# An antibody Fv against a Microviridae nonstructural protein

The target is a nonstructural protein from an unclassified member of the Microviridae, and the sequence may cover just one domain. The site combines helical surface with a stretch of strand and adjoining loops, including the end of the chain. All structures and binding outcomes here are computer predictions, not measurements.

Target sequence: MKLYAIKDKAMGFNSPFGANNNYHAQRMTADSMRDEKSLLSTHPEDYDLYELGEYDTDTGTIKPEVKFMNNLSDFKA

Starting Fv: VH: EVQLQQSGAELVRAGSSVKMSCKASGYTFTSKRMNWVKQRPGQGLEWIGYIRPGTGNTKYNEKFKGKTTLTVDKSSSTAYMQLRSLTSEDSAVYFCARDYLTEKIFGMDYWGQGTTLTVSS VL: DIQMTQTTSSLSASLGDRVTISCRASQDDDLPVNWYQQKPDGTVSLLIYYTDDLASGVPSRFSGSGSGTDYSLTISNLEQEDIATYFCQQYDNNEYTFGGGTKLEIK

Predicted complex (target, then binder):
């Protein structure tokens, strides 16, 4: 399982979430922007999607590897 | 309506460079990434890379690094692709295509008409 | 790296036939497949996205299916306007990979 978070460029990283792969994380991020009232939808340029690392579901260990993925403006309808 | 209008056919000599254009209309140019795709005669499609027009940030297929430079002019809503050190392998049709990364699509929803490049020796 | 394989490069069929075009992904990464149509004049358009959803304006005679590594595009009642080359595609980590294409012709 991979871990991800949306970073508010001004405030820092939001709570992490899990996804099986990068496609699923990007789709979950794009879907979350369908709420037209959210700041993610109205100011997507202020937010970035990051990969944070891998979570081994057998051992409960986390291998951190922080990588930029997308600015949320990439997912704007 | 969304339209991507590409520049005309090019005939160039091997060893030279070429720069082709893709003019966007019908949407906010800076709101979507622009892809470029290569198609050699009688063959399939090959993704070259994209540019994010708002920032100028690019990502290239590793195969095309060093061969290709993507740029934009935001004031004219135009994307450009430059190919350098041309060989006969670069003879192809080149498309620009707009990203659409929402509503489960994650693909290219609008394509330009293509620009034919012929490289002569 | 993902590779998409369309082993059939050319396919002939008669008007009204049911036609199936196959695409194989090199690995099962739990990724959907898109399909694009290229008309003889070179015009390219999105046909199917997310494996089985029709793009806007696409006739219901087109359908997509598949899972794992094996995906297909089906035309249930071939019409003259369906003469084209069909490409499968996957998206992964901001990169696109296309199949080699299948050219559909009328017998």
């Amino acid at each position: 399982m991979k871990l991800y978070a949306i970073k508010d460029k001004a405030m820092g990283f939001n709570s992490p979430f899990g996804a099986n792969n990068n496609y699923h994380a990007q789709r979950m991020t794009a879907d979350s922007m369908r709420d037209e009232k959210s700041l993610l939808s109205t100011h997507p340029e202020d937010y970035d999607l990051y990969e944070l690392g891998e979570y081994d579901t057998d051992t409960g260990t986390i291998k951190p590897e922080v990588k930029f993925m997308n600015n949320l403006s990439d997912f704007k309808a | 309506e969304v339209q991507l209008q590409q520049s005309g056919a090019e005939l160039v000599r091997a060893g030279s460079s070429v720069k082709m254009s893709c003019k966007a209309s019908g949407y906010t140019f800076t709101s979507k990434r622009m892809n470029w795709v290569k198609q050699r005669p009688g063959q399939g499609l090959e993704w070259i890379g994209y540019i994010r027009p708002g920032t100028g940030n690019t990502k290239y297929n590793e195969k095309f690094k060093g061969k290709t430079t993507l740029t934009v002019d935001k004031s004219s809503s135009t994307a450009y692709m430059q190919l350098r050190s041309l060989t006969s392998e670069d003879s192809a049709v080149y498309f620009c295509a707009r990203d659409y990364l929402t509503e489960k699509i994650f693909g290219m929803d609008y394509w330009g008409q293509g620009t034919t490049l012929t490289v002569s020796s | 790296d993902i590779q998409m394989t369309q082993t059939t490069s050319s396919l002939s069929a008669s008007l009204g036939d049911r036609v199936t075009i196959s695409c194989r992904a090199s690995q099962d990464d739990d990724l959907p497949v898109n399909w694009y149509q290229q008309k003889p004049d070179g015009t390219v358009s999105l046909l199917i996205y997310y494996t089985d959803d029709l793009a806007s304006g696409v006739p219901s005679r087109f359908s997509g299916s598949g899972s794992g590594t094996d995906y297909s595009l089906t035309i249930s009642n071939l019409e003259q306007e369906d003469i084209a080359t069909y490409f499968c595609q996957q998206y992964d980590n901001n990169e696109y990979t296309f199949g080699g294409g299948t050219k559909l012709e009328i017998k």

Heavy and light chain residues carry the prefixes H: and L:, and target residues carry none. Numbering is sequential along each chain and follows no antibody scheme.

In the starting model, H:F106 lies against Y23, Q26, R27, A30 and F75, while L:L31, L:P32, L:Y50 and L:Y91 gather around Y23. H:R33 and H:R52 form salt bridges with D74, and H:Y100, H:L101 and H:T102 cover D74, F75 and A77. L:N94 hydrogen bonds to the strand at M69 and N70.

## 1. H:103, L:29 and L:32

If E to Y at position H:103, D to L at position L:29 and P to F at position L:32 are introduced together, the predicted verdict is a large impairment. Beforehand, H:E103 grazes R34, the L:D29 backbone hydrogen bonds to N21, and L:P32 rests against Y23. The mutant cannot be placed reliably on the target, so there are no new contacts to read and no single mutation to blame. We keep the starting design.

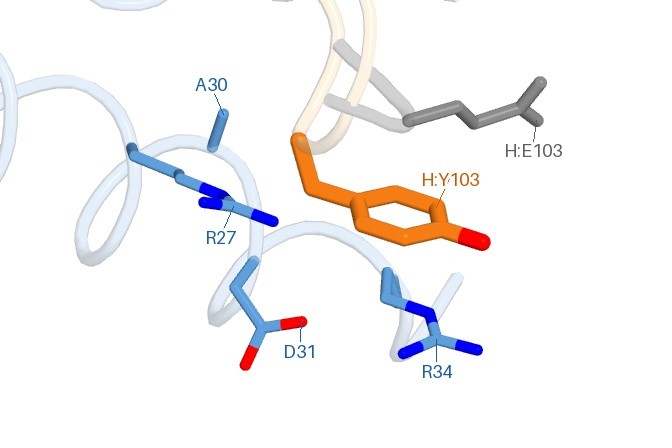
E to Y at position H:103 near R27, A30, D31 and R34, with the old side chain in gray, the new one in orange and target residues in blue. The close-ups each come from a single predicted structure, whose polar contacts are dashed; some don't hold up in repeat predictions, and the text doesn't count them.

## 2. H:103

On its own, E to Y at position H:103 appears inconsequential for predicted binding. The tyrosine lies against R34, which the glutamate only brushes, perhaps trading a loose charge attraction for a comparable amount of packing. This points to the light chain mutations, or the combination, as the trouble in design 1. The starting design remains the best so far.

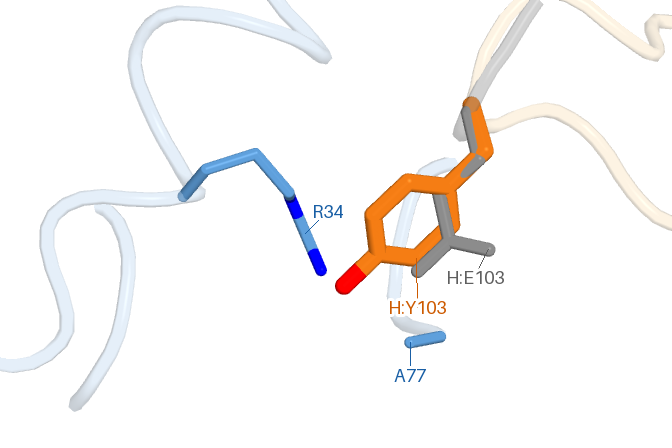
E to Y at position H:103, shown with R34 and A77.

## 3. H:57

Next comes N to D at position H:57, and this design is predicted to bind more strongly than the best design so far. Neither residue at this CDR-H2 position makes lasting contact with the target, so the contacts do not explain the gain. The added negative charge might act indirectly on the loop, but that is conjecture. H:D57 is carried forward.

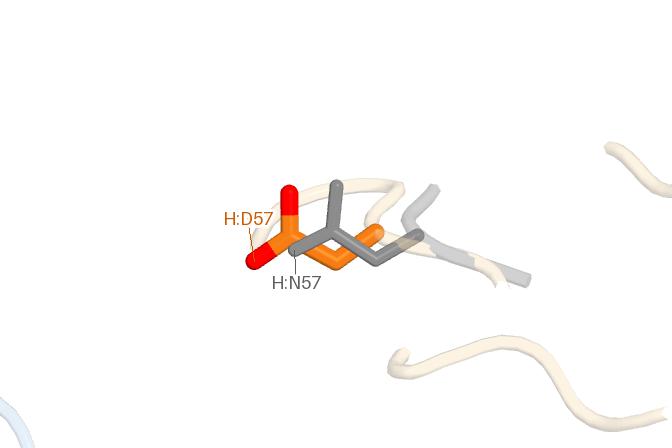
N to D at position H:57, with no target residue near enough to be drawn.

## 4. H:102

The binder is changed by T to L at position H:102, and what follows is a large predicted loss of binding. The threonine in CDR-H3 sits against the terminal residue, A77, whereas the leucine design yields no trustworthy complex. Leucine is longer and lacks both the hydroxyl and the branch next to the backbone, so it may crowd the target's tail or reshape the loop. The threonine stays.

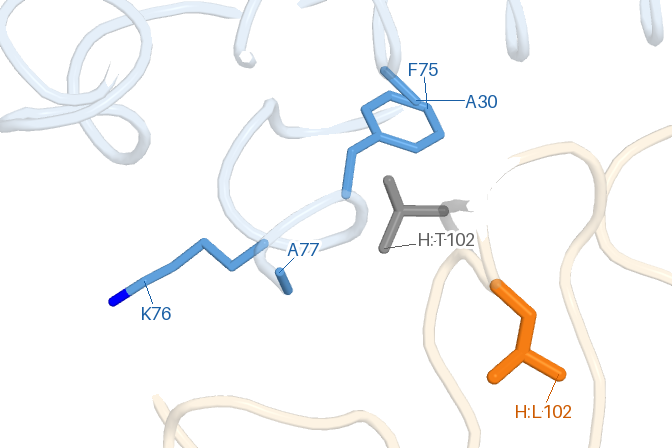
T to L at position H:102, overlaid on the earlier design's pose beside A30, F75, K76 and A77.

## 5. H:52, H:101 and L:91

If we introduce R to T at position H:52, L to G at position H:101 and Y to F at position L:91, binding is expected to be severely impaired. In the best design so far, H:R52 pairs with D74, H:L101 covers D74 and F75, and L:Y91 now leans on Q26. The mutant finds no dependable binding mode. Giving up a salt bridge and a hydrophobic side chain on the same patch is a plausible cause, though this design cannot separate the mutations. None is kept.

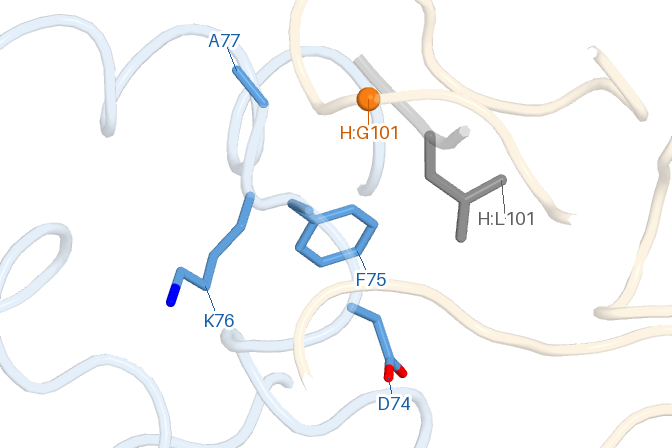
L to G at position H:101, overlaid on the earlier design's pose beside D74, F75, K76 and A77.

## 6. H:106

F to A at position H:106 appears highly detrimental to predicted binding. The phenylalanine reaches Y23, Q26 and R27 on one helix and F75 on another, and with alanine the Fv has no well-defined position on the target. A methyl group cannot span that gap, which suggests the ring is a central anchor. We retain H:F106.

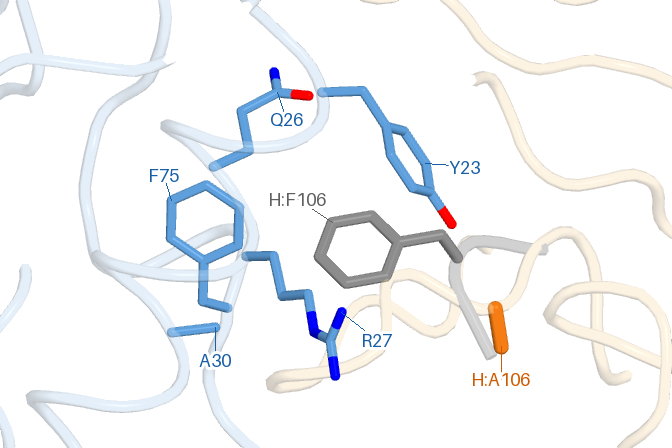
F to A at position H:106, shown with Y23, Q26, R27, A30 and F75.

## 7. L:50

With Y to L at position L:50, the design is predicted to bind more weakly than the best so far. The tyrosine in CDR-L2 both lies against R27 and hydrogen bonds to it, while leucine only skims Y23 and R27. An arginine is probably better served by a flat ring with a polar tip than by a shorter aliphatic group.

CDR-H3 shifts too: H:E103 picks up R27, A30 and D31, while H:Y100 leaves A77 and H:K104 leaves R27. The tyrosine stays.

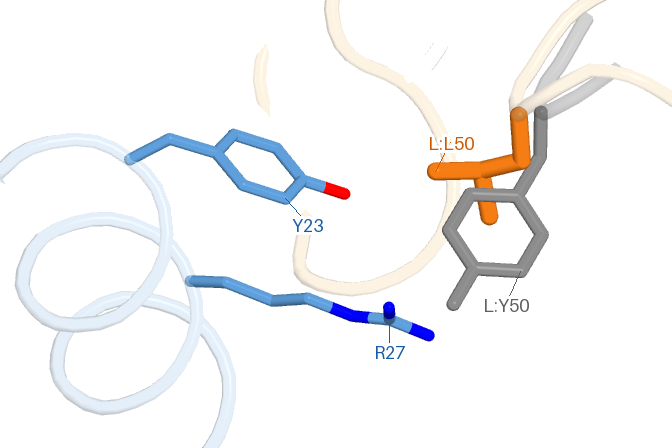
Y to L at position L:50, shown with Y23 and R27.

## 8. L:32

We change P to W at position L:32, and the predicted result is a severe impairment. Proline sits snugly against Y23, but the tryptophan design gives no credible complex. Proline is compact and restrains the backbone, so replacing it may disturb both the shape of CDR-L1 and the fit around Y23. The phenylalanine in design 1 could have acted similarly. L:P32 is retained.

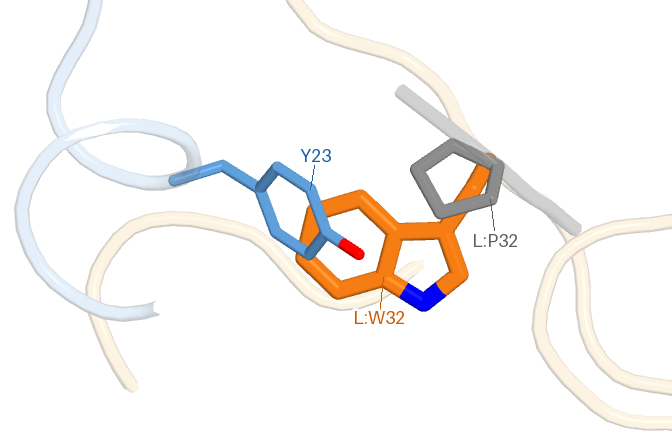
P to W at position L:32, overlaid on the earlier design's pose beside Y23.

## 9. H:31, H:52 and L:92

If S to D at position H:31, R to F at position H:52 and D to E at position L:92 are introduced, the predicted verdict is impairment. H:D31 forms a salt bridge with K76, where serine only grazes S73 and K76. H:F52 lies against S73 and D74 but cannot supply the arginine's salt bridge, and L:E92 loses the aspartate's faint contact with N22.

Elsewhere, H:T55 meets N71 and L:D30 bonds to N20 and H24, while H:Y100 and H:T102 release A77 and L:N94 releases N70. Covering D74 without pairing its charge may be costly, but no mutation is isolated here. All are dropped.

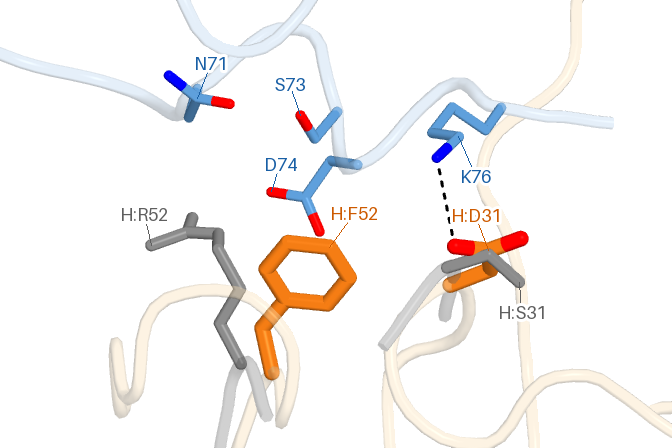
R to F at position H:52 and S to D at position H:31, shown with N71, S73, D74 and K76.

## 10. L:94

N to Q at position L:94 appears strongly detrimental to modelled binding. Asparagine hydrogen bonds to the M69 backbone and to N70, whereas glutamine keeps only the bond to M69. Across the interface, H:Y100 loses A77, H:L101 loses D74, and H:E103 comes up against the like-charged D31. The amide is unchanged, so the extra methylene presumably misplaces it and nudges the whole Fv. We keep the asparagine.

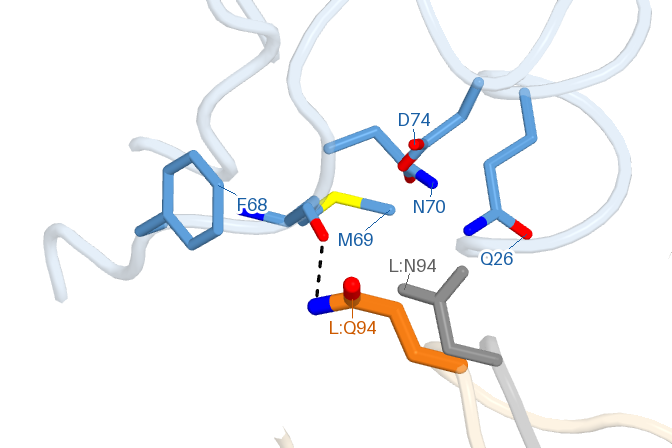
N to Q at position L:94, shown with Q26, F68, M69, N70 and D74.

## 11. H:101

Given L to I at position H:101, the design is expected to bind more weakly than the best so far. Leucine touches both D74 and F75, but isoleucine holds only F75. H:K32 and H:Y100 also let go of A77, and H:E103 moves toward R27, A30 and the like-charged D31. The two side chains are isomers, so shape seems to matter: leucine's more distant branch may give a reach that isoleucine, like the earlier glycine, lacks. Leucine stays.

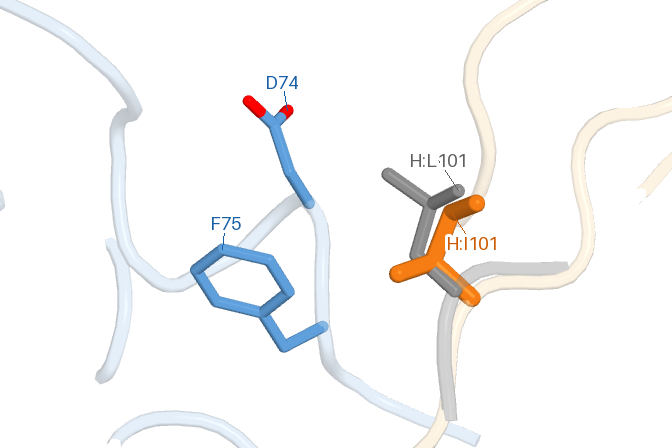
L to I at position H:101, shown with D74 and F75.

## 12. L:91

The binder is changed by Y to F at position L:91 alone, and what follows is a predicted enhancement. Tyrosine presses on Q26, while phenylalanine only brushes Y23 and Q26, and L:D30 gains a backbone hydrogen bond to H24. Removing the hydroxyl may let the light chain settle more comfortably against the helix. The result also makes the heavy chain mutations the likelier problem in design 5. L:F91 joins H:D57 in the best design so far.

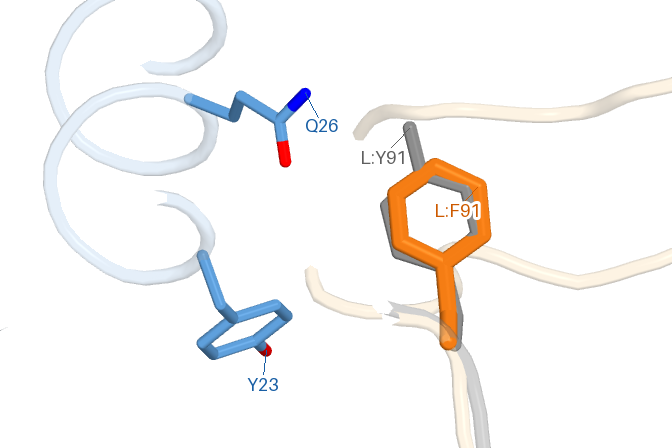
Y to F at position L:91, shown with Y23 and Q26.

## 13. H:108, L:55 and L:93

If M to L at position H:108, A to Q at position L:55 and N to D at position L:93 are introduced, the predicted verdict is improvement. Neither H:108 nor L:55 engages the target persistently, before or after. L:93 exchanges a hydrogen bond to N22 for a salt bridge with K67. L:D30 gains a backbone hydrogen bond to N21, while H:K32 loses its bond to K76 and H:E103 loses a salt bridge with R34.

The new charge pair is the most visible explanation, but the other mutations could help indirectly and none is tested alone. All three are carried forward.

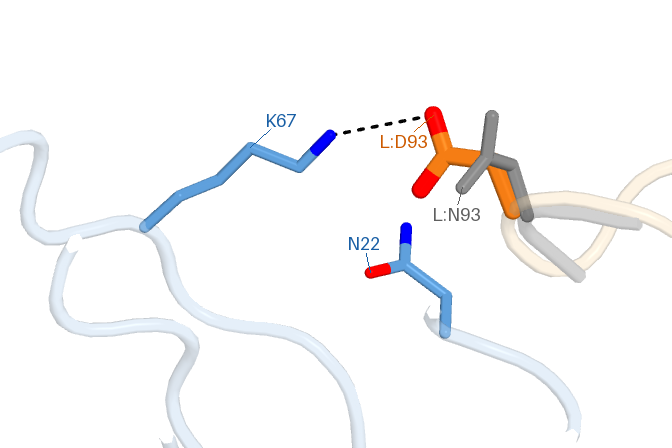
N to D at position L:93, shown with N22 and K67.

## 14. L:91

F to T at position L:91 appears detrimental to predicted binding. Phenylalanine just reaches Q26, and threonine makes no lasting target contact. Although L:N94 gains a hydrogen bond to Q26, L:L31 slips off Y23 and L:Y50 no longer lies against R27. The ring therefore seems to support its neighbours more than it grips the target. We keep L:F91.

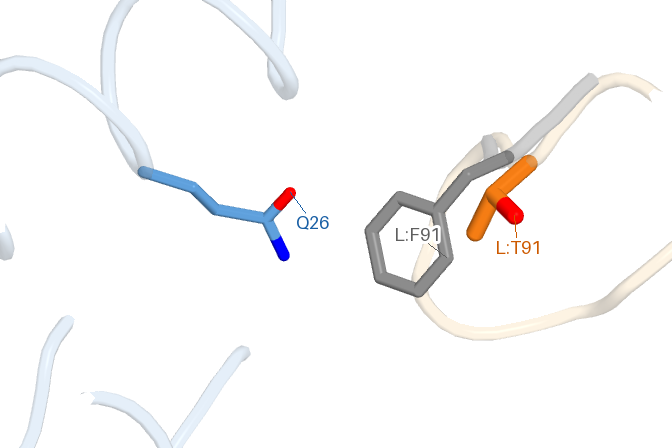
F to T at position L:91, shown with Q26.

## 15. L:32, L:91 and L:93

With P to V at position L:32, F to Y at position L:91 and D to S at position L:93, the design is predicted to bind far more weakly than the best so far. Valine still contacts Y23, and L:Y91 lies against Y23 where phenylalanine grazes Q26. Serine hydrogen bonds to N22 in place of the salt bridge with K67.

H:K32 regains K76 and H:E103 meets R27 and D31, but H:Y100, H:L101 and H:K104 lose A77, D74 and R27, respectively. Losing the proline's rigidity, restoring the hydroxyl and removing the charge could each contribute. None of these mutations is kept.

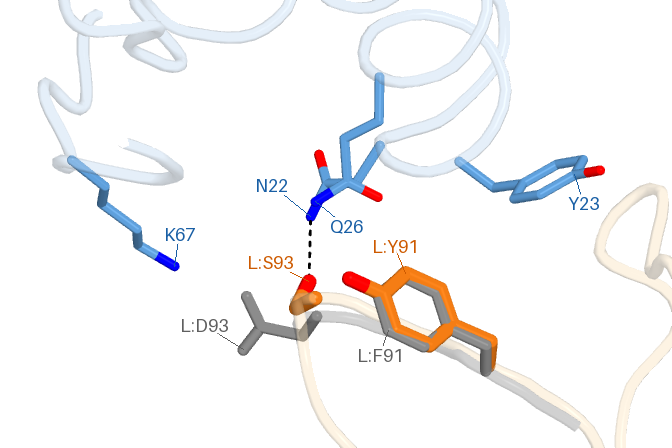
D to S at position L:93 and F to Y at position L:91, shown with N22, Y23, Q26 and K67.

## The resulting Fv

Design 13 is the best overall, carrying H:D57, H:L108, L:Q55, L:F91 and L:D93. Its interface is modelled with confidence, and it is predicted to bind far better than the starting Fv.

Final Fv: VH: EVQLQQSGAELVRAGSSVKMSCKASGYTFTSKRMNWVKQRPGQGLEWIGYIRPGTGDTKYNEKFKGKTTLTVDKSSSTAYMQLRSLTSEDSAVYFCARDYLTEKIFGLDYWGQGTTLTVSS VL: DIQMTQTTSSLSASLGDRVTISCRASQDDDLPVNWYQQKPDGTVSLLIYYTDDLQSGVPSRFSGSGSGTDYSLTISNLEQEDIATYFCQQFDDNEYTFGGGTKLEIK

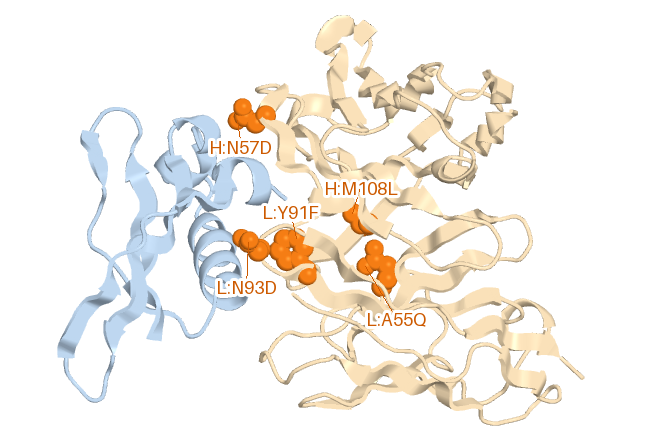
The whole final complex, with the target in pale blue, the binder in pale orange and side chains that differ from the start as orange spheres.

## What this target wants

The predictions favor a large aromatic at H:106 bridging the Y23 helix and F75, with tyrosine at L:50 against R27 and proline at L:32 beside Y23. At L:91 they prefer phenylalanine to either tyrosine or threonine. The target's tail is best covered by leucine at H:101 and threonine at H:102, and the strand by the short amide of L:N94.

The favored design also pairs charges, with H:R33 and H:R52 on D74 and L:D93 on K67, though none of these pairs is tested in isolation. Aspartate at H:57 helps in the models for reasons the contacts do not reveal, and H:103 accepts glutamate or tyrosine.

The predictions argue against shrinking the aromatics, replacing the proline, or lengthening H:102 or L:94. Even conservative swaps deserve caution at closely fitted positions, and weaker designs repeatedly lose the contact between H:Y100 and A77.